The target is a GntR family regulatory protein from Micromonosporaceae, or possibly one domain of it. The site combines its N-terminal loop and the adjoining helix with a helical surface of hydrophobic and charged side chains. An 86-residue minibinder meets it with helices 1 and 4.

Target sequence: MPRQPVYEQVIDDVIRSIQSGTLQPGDKLPSIAELGEQYRASATPIRLALRILDERGWIEVHQGKGSFVAAEPPA

Starting binder sequence: SRDEIITTIIIIIREFLGASDAELARLRRQFRTKYDEDLGLLKQALDRHIENAKSKISDPEMYAEFRAGLERQLAEAERERAAAAQ

Predicted starting complex, target first:
């Protein structure tokens, strides 16, 4: 089986936190630097994860201000 | 879904390699066609991108992430095809 890439680990963890209620609509996610430290990863896979989460409607990325849980995340 | 898989592949290529919007649009169409025709064709195309990226991504950890990302999307495509056949 292929190893799970870091970007997918971040995506899965964020989605799980939103679905469990640990992260609420409008909550701010940790910064790219903070996520990089948490996952021991460079900025590129972190940014990839955030772009995918944004594309799928789980978060809203506001350049220069951070990433926030979407107002109406997917079920 | 097919569109989520292909979009993720395109985002991976953009983030790790960079590409013009026109090139990404062409790749999206090509990957969609291969996905629809034969996942073996999609695999061959992704394997070529992985091989070609070795000279473009100098950081071994970044290369490994790029490779794992594309291989993971192919595996997801195979799971979706198998699920659709049931």
């Amino acid at each position: 089986m292929p190893r799970q890439p870091v970007y997918e680990q971040v995506i899965d963890d964020v989605i799980r936190s939103i679905q469990s209620g640990t992260l609420q609509p409008g909550d701010k996610l940790p910064s790219i630097a903070e996520l990089g430290e948490q996952y021991r990863a460079s900025a590129t896979p972190i940014r990839l994860a955030l772009r995918i989460l944004d594309e799928r409607g789980w978060i809203e990325v506001h350049q220069g201000k951070g990433s926030f849980v979407a107002a109406e995340p997917p079920a | 879904s097919r569109d989520e898989i292909i979009t993720t592949i395109i985002i991976i290529i953009r983030e790790f390699l960079g590409a013009s919007d026109a090139e990404l649009a062409r790749l999206r169409r090509q990957f969609r066609t291969k996905y629809d025709e034969d996942l073996g064709l999609l695999k061959q195309a992704l394997d070529r991108h992985i091989e070609n990226a070795k000279s473009k991504i100098s950081d071994p950890e970044m290369y490994a992430e790029f490779r794992a990302g594309l291989e993971r999307q192919l595996a997801e495509a195979e799971r979706e095809r198998a699920a659709a056949a049931q």

All structures and binding effects here come from computation, not measurement. Each design is made from and compared with the baseline, the best design so far.

How would you characterise the binding outcome of T7R+I12M? Predicted binding is impaired, so the start remains the baseline. In helix 1, binder Thr7 originally rests against target Glu55, and binder Ile12 against target Leu48. The variant cannot be placed reliably on the target, so its contacts offer no explanation, and neither substitution can be blamed alone.

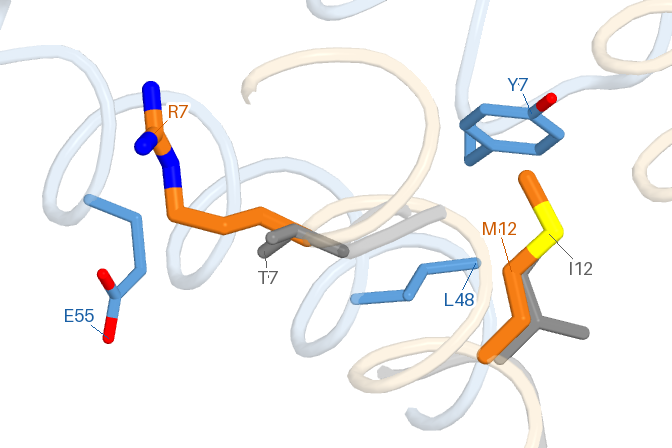
T7R+I12M is shown with target Tyr7, Leu48 and Glu55, with old side chains gray, new ones orange and target residues blue. Only one of the repeated predictions is pictured each time, with dashes for its possible hydrogen bonds; the text counts only contacts that most of the models share.

Before R72W goes on an order sheet, does it hurt binding? No, it is predicted to help greatly, and it joins the baseline. Binder Arg72, in helix 4, touches target Pro5 and forms a salt bridge with Glu8. Tryptophan gives up the bridge but lies along target Pro2, Arg3, Gln4, Pro5 and Glu8, while the backbone of binder Gly69 gains a hydrogen bond to target Tyr7. The broad aromatic ring probably suits this stretch because prolines pack well against flat surfaces.

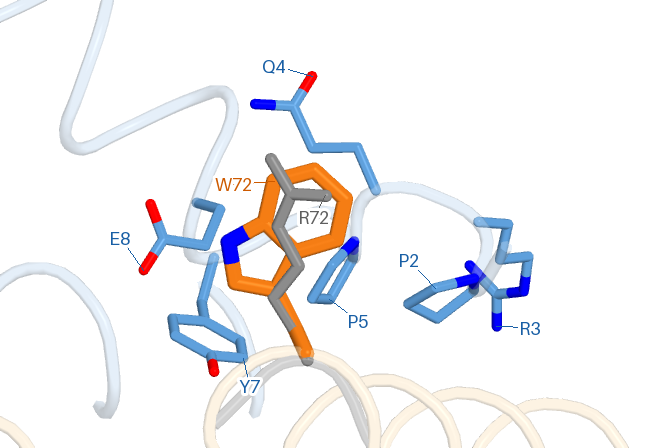
R72W is shown with target Pro2, Arg3, Gln4, Pro5 and Glu8.

How does W72N change binding? It sharply erodes predicted binding. Asparagine hydrogen-bonds to target Glu8 but leaves the N-terminal loop uncovered, and binder Ile12 and Gln73 lose their contacts with target Tyr7. A small polar contact seems a poor exchange for the ring's packing.

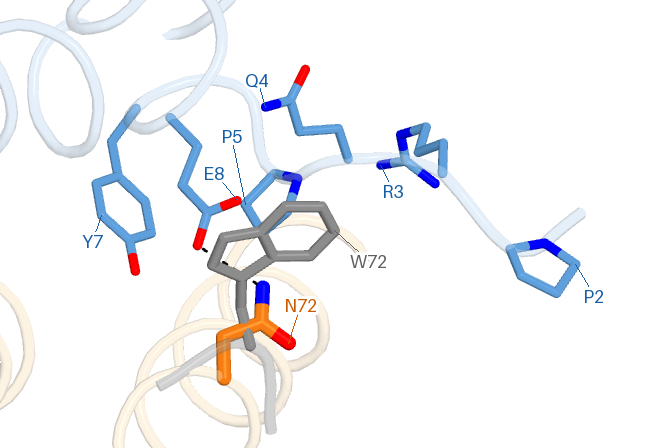
W72N is shown with target Pro2 through Pro5, Tyr7 and Glu8.

Does E15D weaken or strengthen the association? It does neither appreciably in the prediction, and the baseline keeps Glu15. This helix 1 glutamate forms salt bridges with target Arg47 and Arg51 and leans on Leu48. The shorter aspartate retains only the Arg51 bridge, and binder Ile11 loses touch with target Glu55. A negative charge near the target's Arg51 may be what matters most.

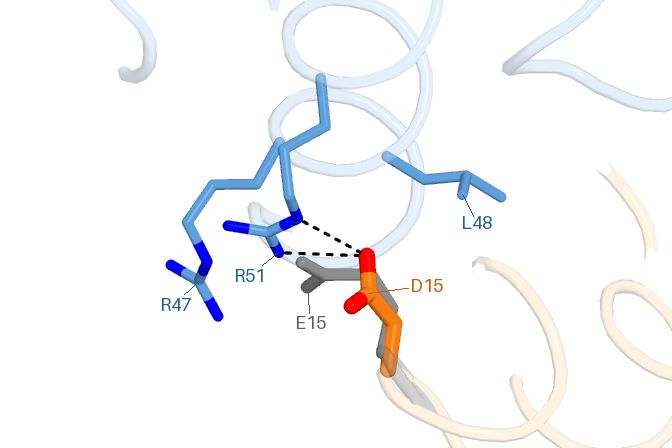
E15D is shown with target Arg47, Leu48 and Arg51.

What binding outcome would you assign to A68V+E71Q? Predicted binding is essentially unchanged, and neither substitution is kept. In binder helix 4, Val68 preserves alanine's contact with target Pro5 and adds Arg3, while binder Gln71 settles against target Pro2, which glutamate only grazes. Extra contact need not bring extra benefit.

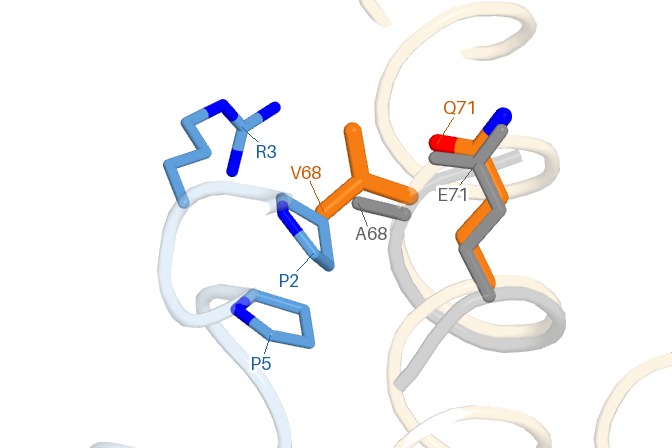
A68V+E71Q is shown with target Pro2, Arg3 and Pro5.

If you were ordering I12F, should you expect it to hurt? Yes, predicted binding suffers badly. In the baseline, Ile12 on binder helix 1 fits against target Tyr7 and Leu48. Phenylalanine is also hydrophobic, but its rigid ring may be too bulky there. That remains a guess, since the variant has no dependable modelled arrangement on the target.

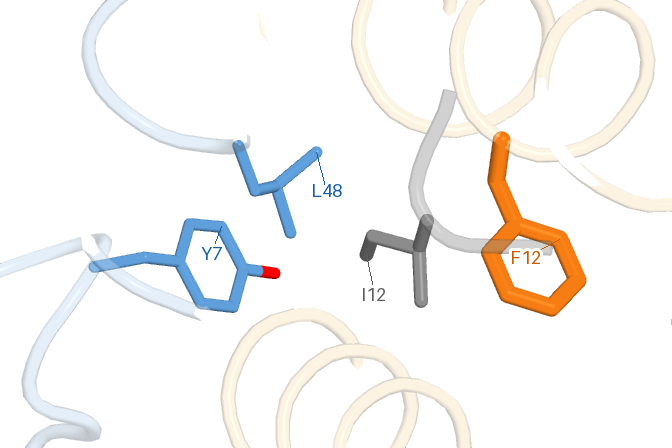
I12F is shown with target Tyr7 and Leu48.

Briefly, what does G69F do to binding? It erodes computed binding. Gly69, in binder helix 4, hydrogen-bonds through its backbone to target Tyr7. Phenylalanine replaces that bond with packing against target Pro5, Tyr7, Pro45 and Leu48. Elsewhere, binder Glu4 and Thr8 gain contacts, but binder Ile12, Met62 and Glu65 part from target Tyr7, Thr44 and Pro5, respectively. The added bulk appears to disturb a close fit.

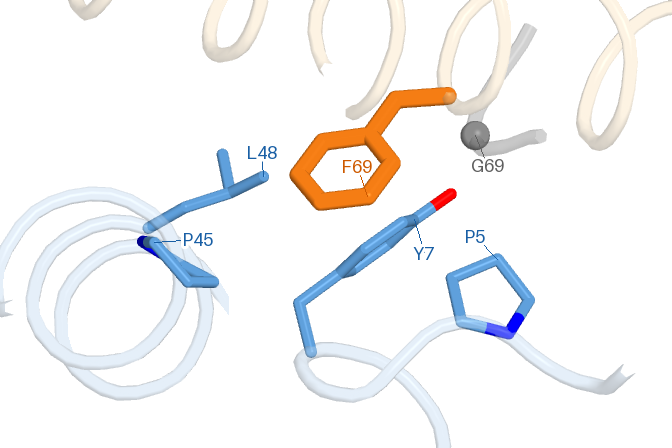
G69F is shown with target Pro5, Tyr7, Pro45 and Leu48.

Is the association weaker or stronger with W72T? It is predicted to be much weaker. Where binder Trp72 spreads along the target's N-terminal loop, threonine only brushes target Pro5 and Glu8. Its short, branched side chain presumably lacks the reach to cover this surface.

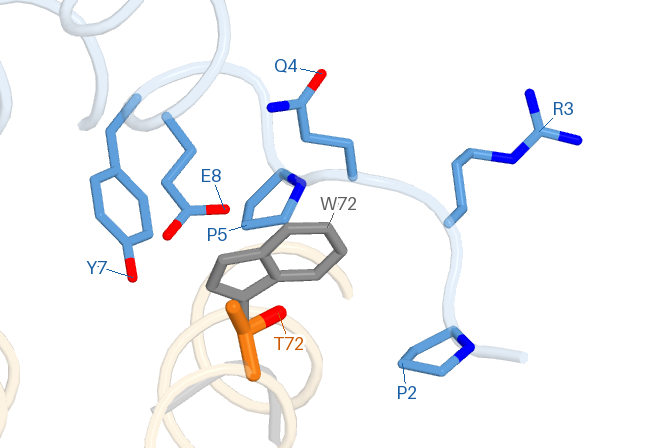
W72T is shown with target Pro2 through Pro5, Tyr7 and Glu8.

How would you describe the outcome of E71Q alone? Computed binding is about the same, so the binder keeps Glu71. Glutamine again turns a glancing touch on target Pro2 into fuller contact, but neither that nor the loss of charge seems to matter much.

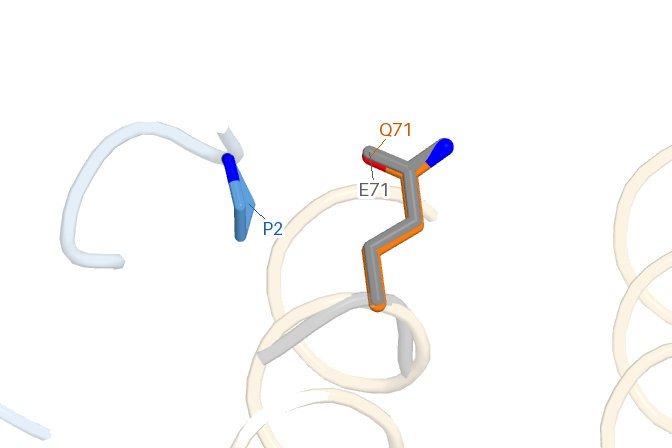
E71Q is shown with target Pro2.

Before anyone orders E15W, does it harm binding? Yes, predicted binding suffers greatly. Tryptophan lies against target Thr44, Arg47 and Leu48 but cannot make glutamate's salt bridges to Arg47 and Arg51. Binder Thr8 also loses target Ile52, and binder Ile11 and Ile12 lose target Leu48. Both the missing charge and the disrupted packing along helix 1 probably contribute.

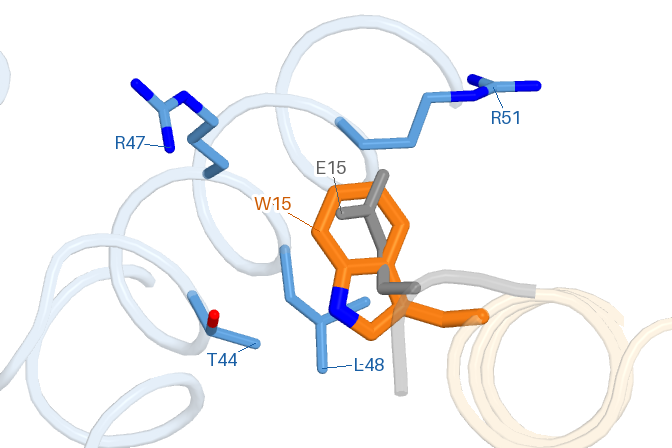
E15W is shown with target Thr44, Arg47, Leu48 and Arg51.

Put simply, how does E15Y change binding? It severely erodes modelled binding. Tyrosine hydrogen-bonds to the backbone of target Thr44 and touches Thr44 and Leu48, but the salt bridges disappear. Binder Ile11 and Ile12 again lose target Leu48, and binder Gln73 loses its hydrogen bond to target Tyr7. Even an aromatic ring with a polar tip seems unable to replace the acid.

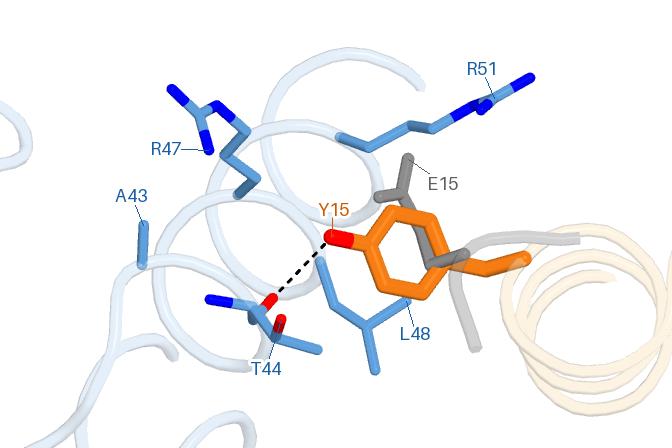
E15Y is shown with target Ala43, Thr44, Arg47, Leu48 and Arg51.

Does M62D+E65D loosen or tighten the association? It is predicted to do neither, and the baseline stands. In helix 4, binder Asp62 trades methionine's packing against target Thr44 and Pro45 for a hydrogen bond to Ser42. Binder Glu65 has a salt bridge to target Arg3, hydrogen bonds to the backbone of Val6 and Tyr7, and packing against Pro5, Val6 and Pro45. Aspartate there merely skims those last residues. The substitutions could each be harmless, or they could cancel.

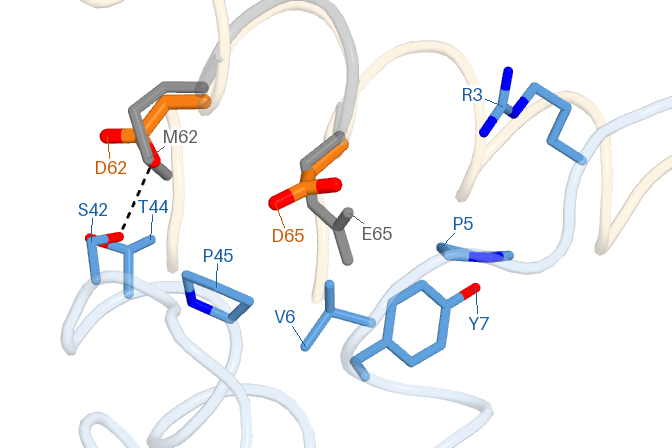
M62D+E65D is shown with target Arg3, Pro5, Val6, Tyr7, Ser42, Thr44 and Pro45.

What is the binding outcome of I12L+E15L? Predicted binding is impaired. Binder Leu12 keeps isoleucine's contacts with target Tyr7 and Leu48. Binder Leu15 touches target Thr44 and Leu48 but forfeits the salt bridges, and binder Ile11 loses target Glu55. The missing charge is a plausible cause, though this pair does not isolate it.

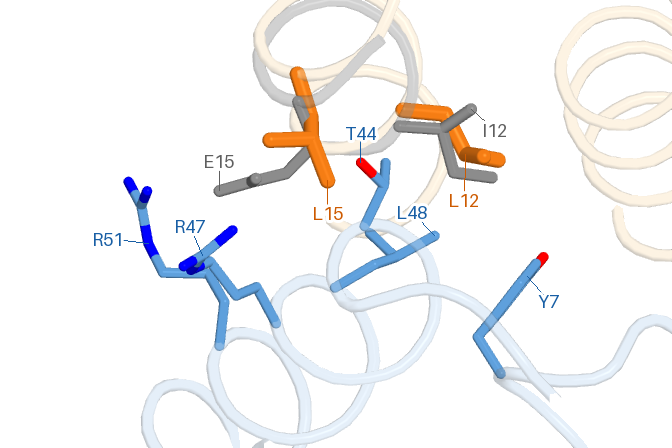
I12L+E15L is shown with target Tyr7, Thr44, Arg47, Leu48 and Arg51.

Suppose E15Q is up for ordering: does it hurt? Yes, binding is expected to suffer. Glutamine is nearly glutamate's size and still rests on target Leu48, but it forms no salt bridge with Arg47 or Arg51. Since aspartate is tolerated, this suggests that charge matters more than length at binder position 15.

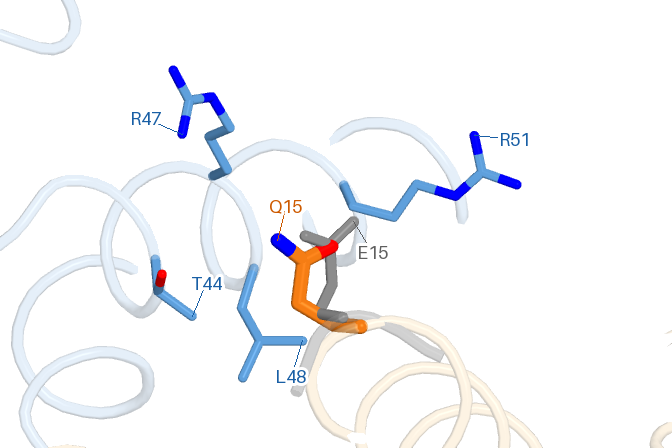
E15Q is shown with target Thr44, Arg47, Leu48 and Arg51.

In short, what does W72Q do to binding? It erodes predicted binding heavily. Glutamine touches and hydrogen-bonds to target Glu8, but the packing from Pro2 through Pro5 is gone, and binder Ile12 loses target Tyr7. As with asparagine, reaching the target's Glu8 apparently cannot make up for uncovering the loop.

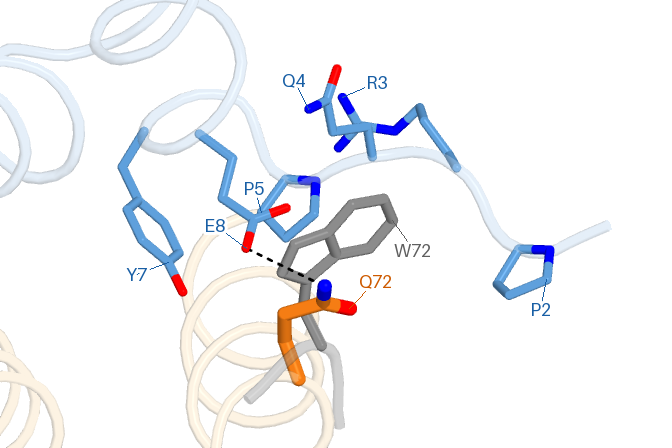
W72Q is shown with target Pro2 through Pro5, Tyr7 and Glu8.

Does M62D alone weaken or strengthen the association? It greatly strengthens the predicted association and joins R72W in the baseline. Aspartate again exchanges contact with target Thr44 and Pro45 for a hydrogen bond to Ser42. That serine lies just before a target helix, a setting that often suits a short acidic side chain. The earlier neutral pair now suggests that E65D cancels this gain, probably because aspartate cannot reach glutamate's partners.

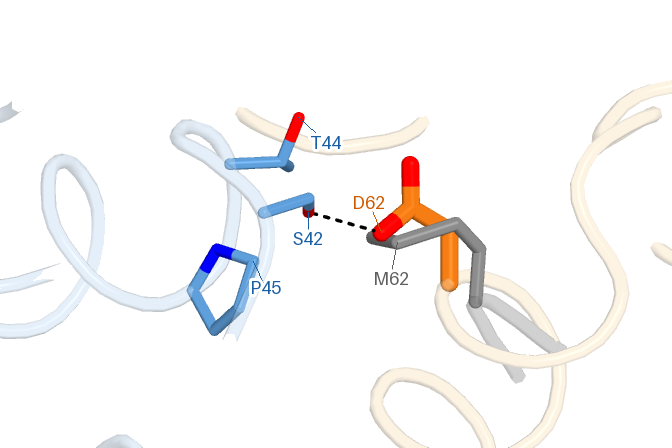
M62D is shown with target Ser42, Thr44 and Pro45.

How would you characterise G69E+W72R? Predicted binding is severely impaired, and neither substitution is kept. The baseline has binder Gly69 bonded to target Tyr7 and binder Trp72 along the target's N-terminal loop, whereas the variant yields no trustworthy complex. Earlier designs make losing tryptophan a likely cost, but the share due to G69E is unknown.

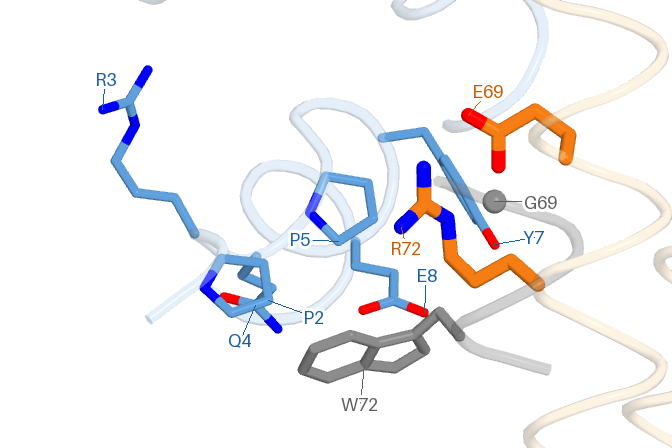
G69E+W72R is shown with target Pro2 through Pro5, Tyr7 and Glu8.

Before I11L+R14D goes out for synthesis, does it hurt binding? No, it is predicted to help, and both substitutions enter the baseline. In helix 1, binder Ile11 contacts target Leu48, Ile52 and Glu55, whereas leucine contacts Arg51 and Ile52. Binder Arg14 holds a positive charge near target Arg51, and aspartate turns that likely repulsion into a salt bridge. Binder Thr8 and Phe16 also gain contact with target Tyr7 and Pro45, respectively. Charge reversal is an appealing explanation, but neither substitution is tested alone.

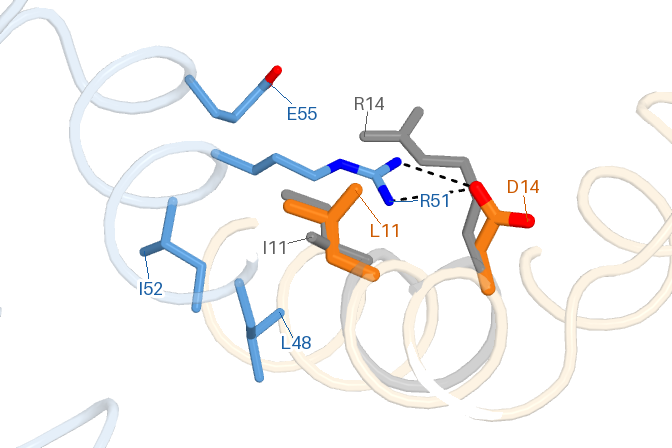
I11L+R14D is shown with target Leu48, Arg51, Ile52 and Glu55.

The best design overall is I11L+R14D+M62D+R72W. It is predicted to bind far better than the start, and its interface is modelled with confidence.

Final binder sequence: SRDEIITTIILIIDEFLGASDAELARLRRQFRTKYDEDLGLLKQALDRHIENAKSKISDPEDYAEFRAGLEWQLAEAERERAAAAQ

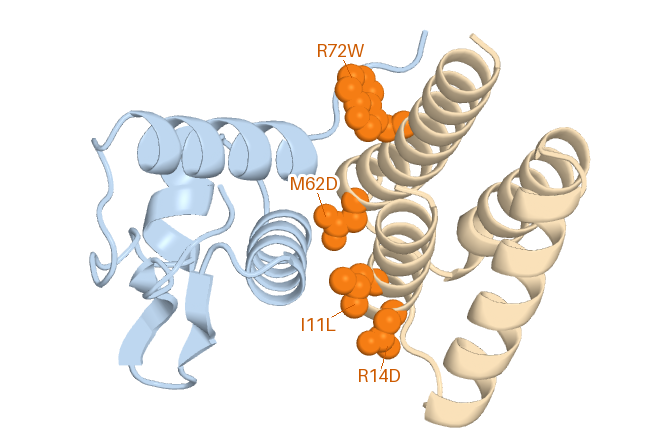
The whole final complex is shown with the target pale blue, the binder pale orange and the side chains that differ from the start as orange spheres.

So what does this target want from a binder? On binder helix 4, the predictions favor tryptophan at 72 to cover the target's N-terminal loop and aspartate at 62 to hydrogen-bond with target Ser42. They also favor keeping glutamate at 65, long enough to reach target Arg3 and the nearby backbone, and glycine at 69, close to target Tyr7.

On binder helix 1, they favor an acid at 15, facing the target's Arg47 and Arg51, and leucine at 11 together with aspartate at 14. Binder Thr8, Ile12 and Phe16 supply the surrounding packing against target Tyr7, Thr44, Pro45, Leu48 and Ile52.

The substitutions tried at binder positions 68 and 71 make little difference. The predictions argue against arginine or smaller polar residues at 72, uncharged residues at 15, shortening the acid at 65, and phenylalanine at 12 or 69. Of the places tried, a new aromatic ring is favored only against the target's proline-bearing loop, while the arginines on its helical face call for negative charge.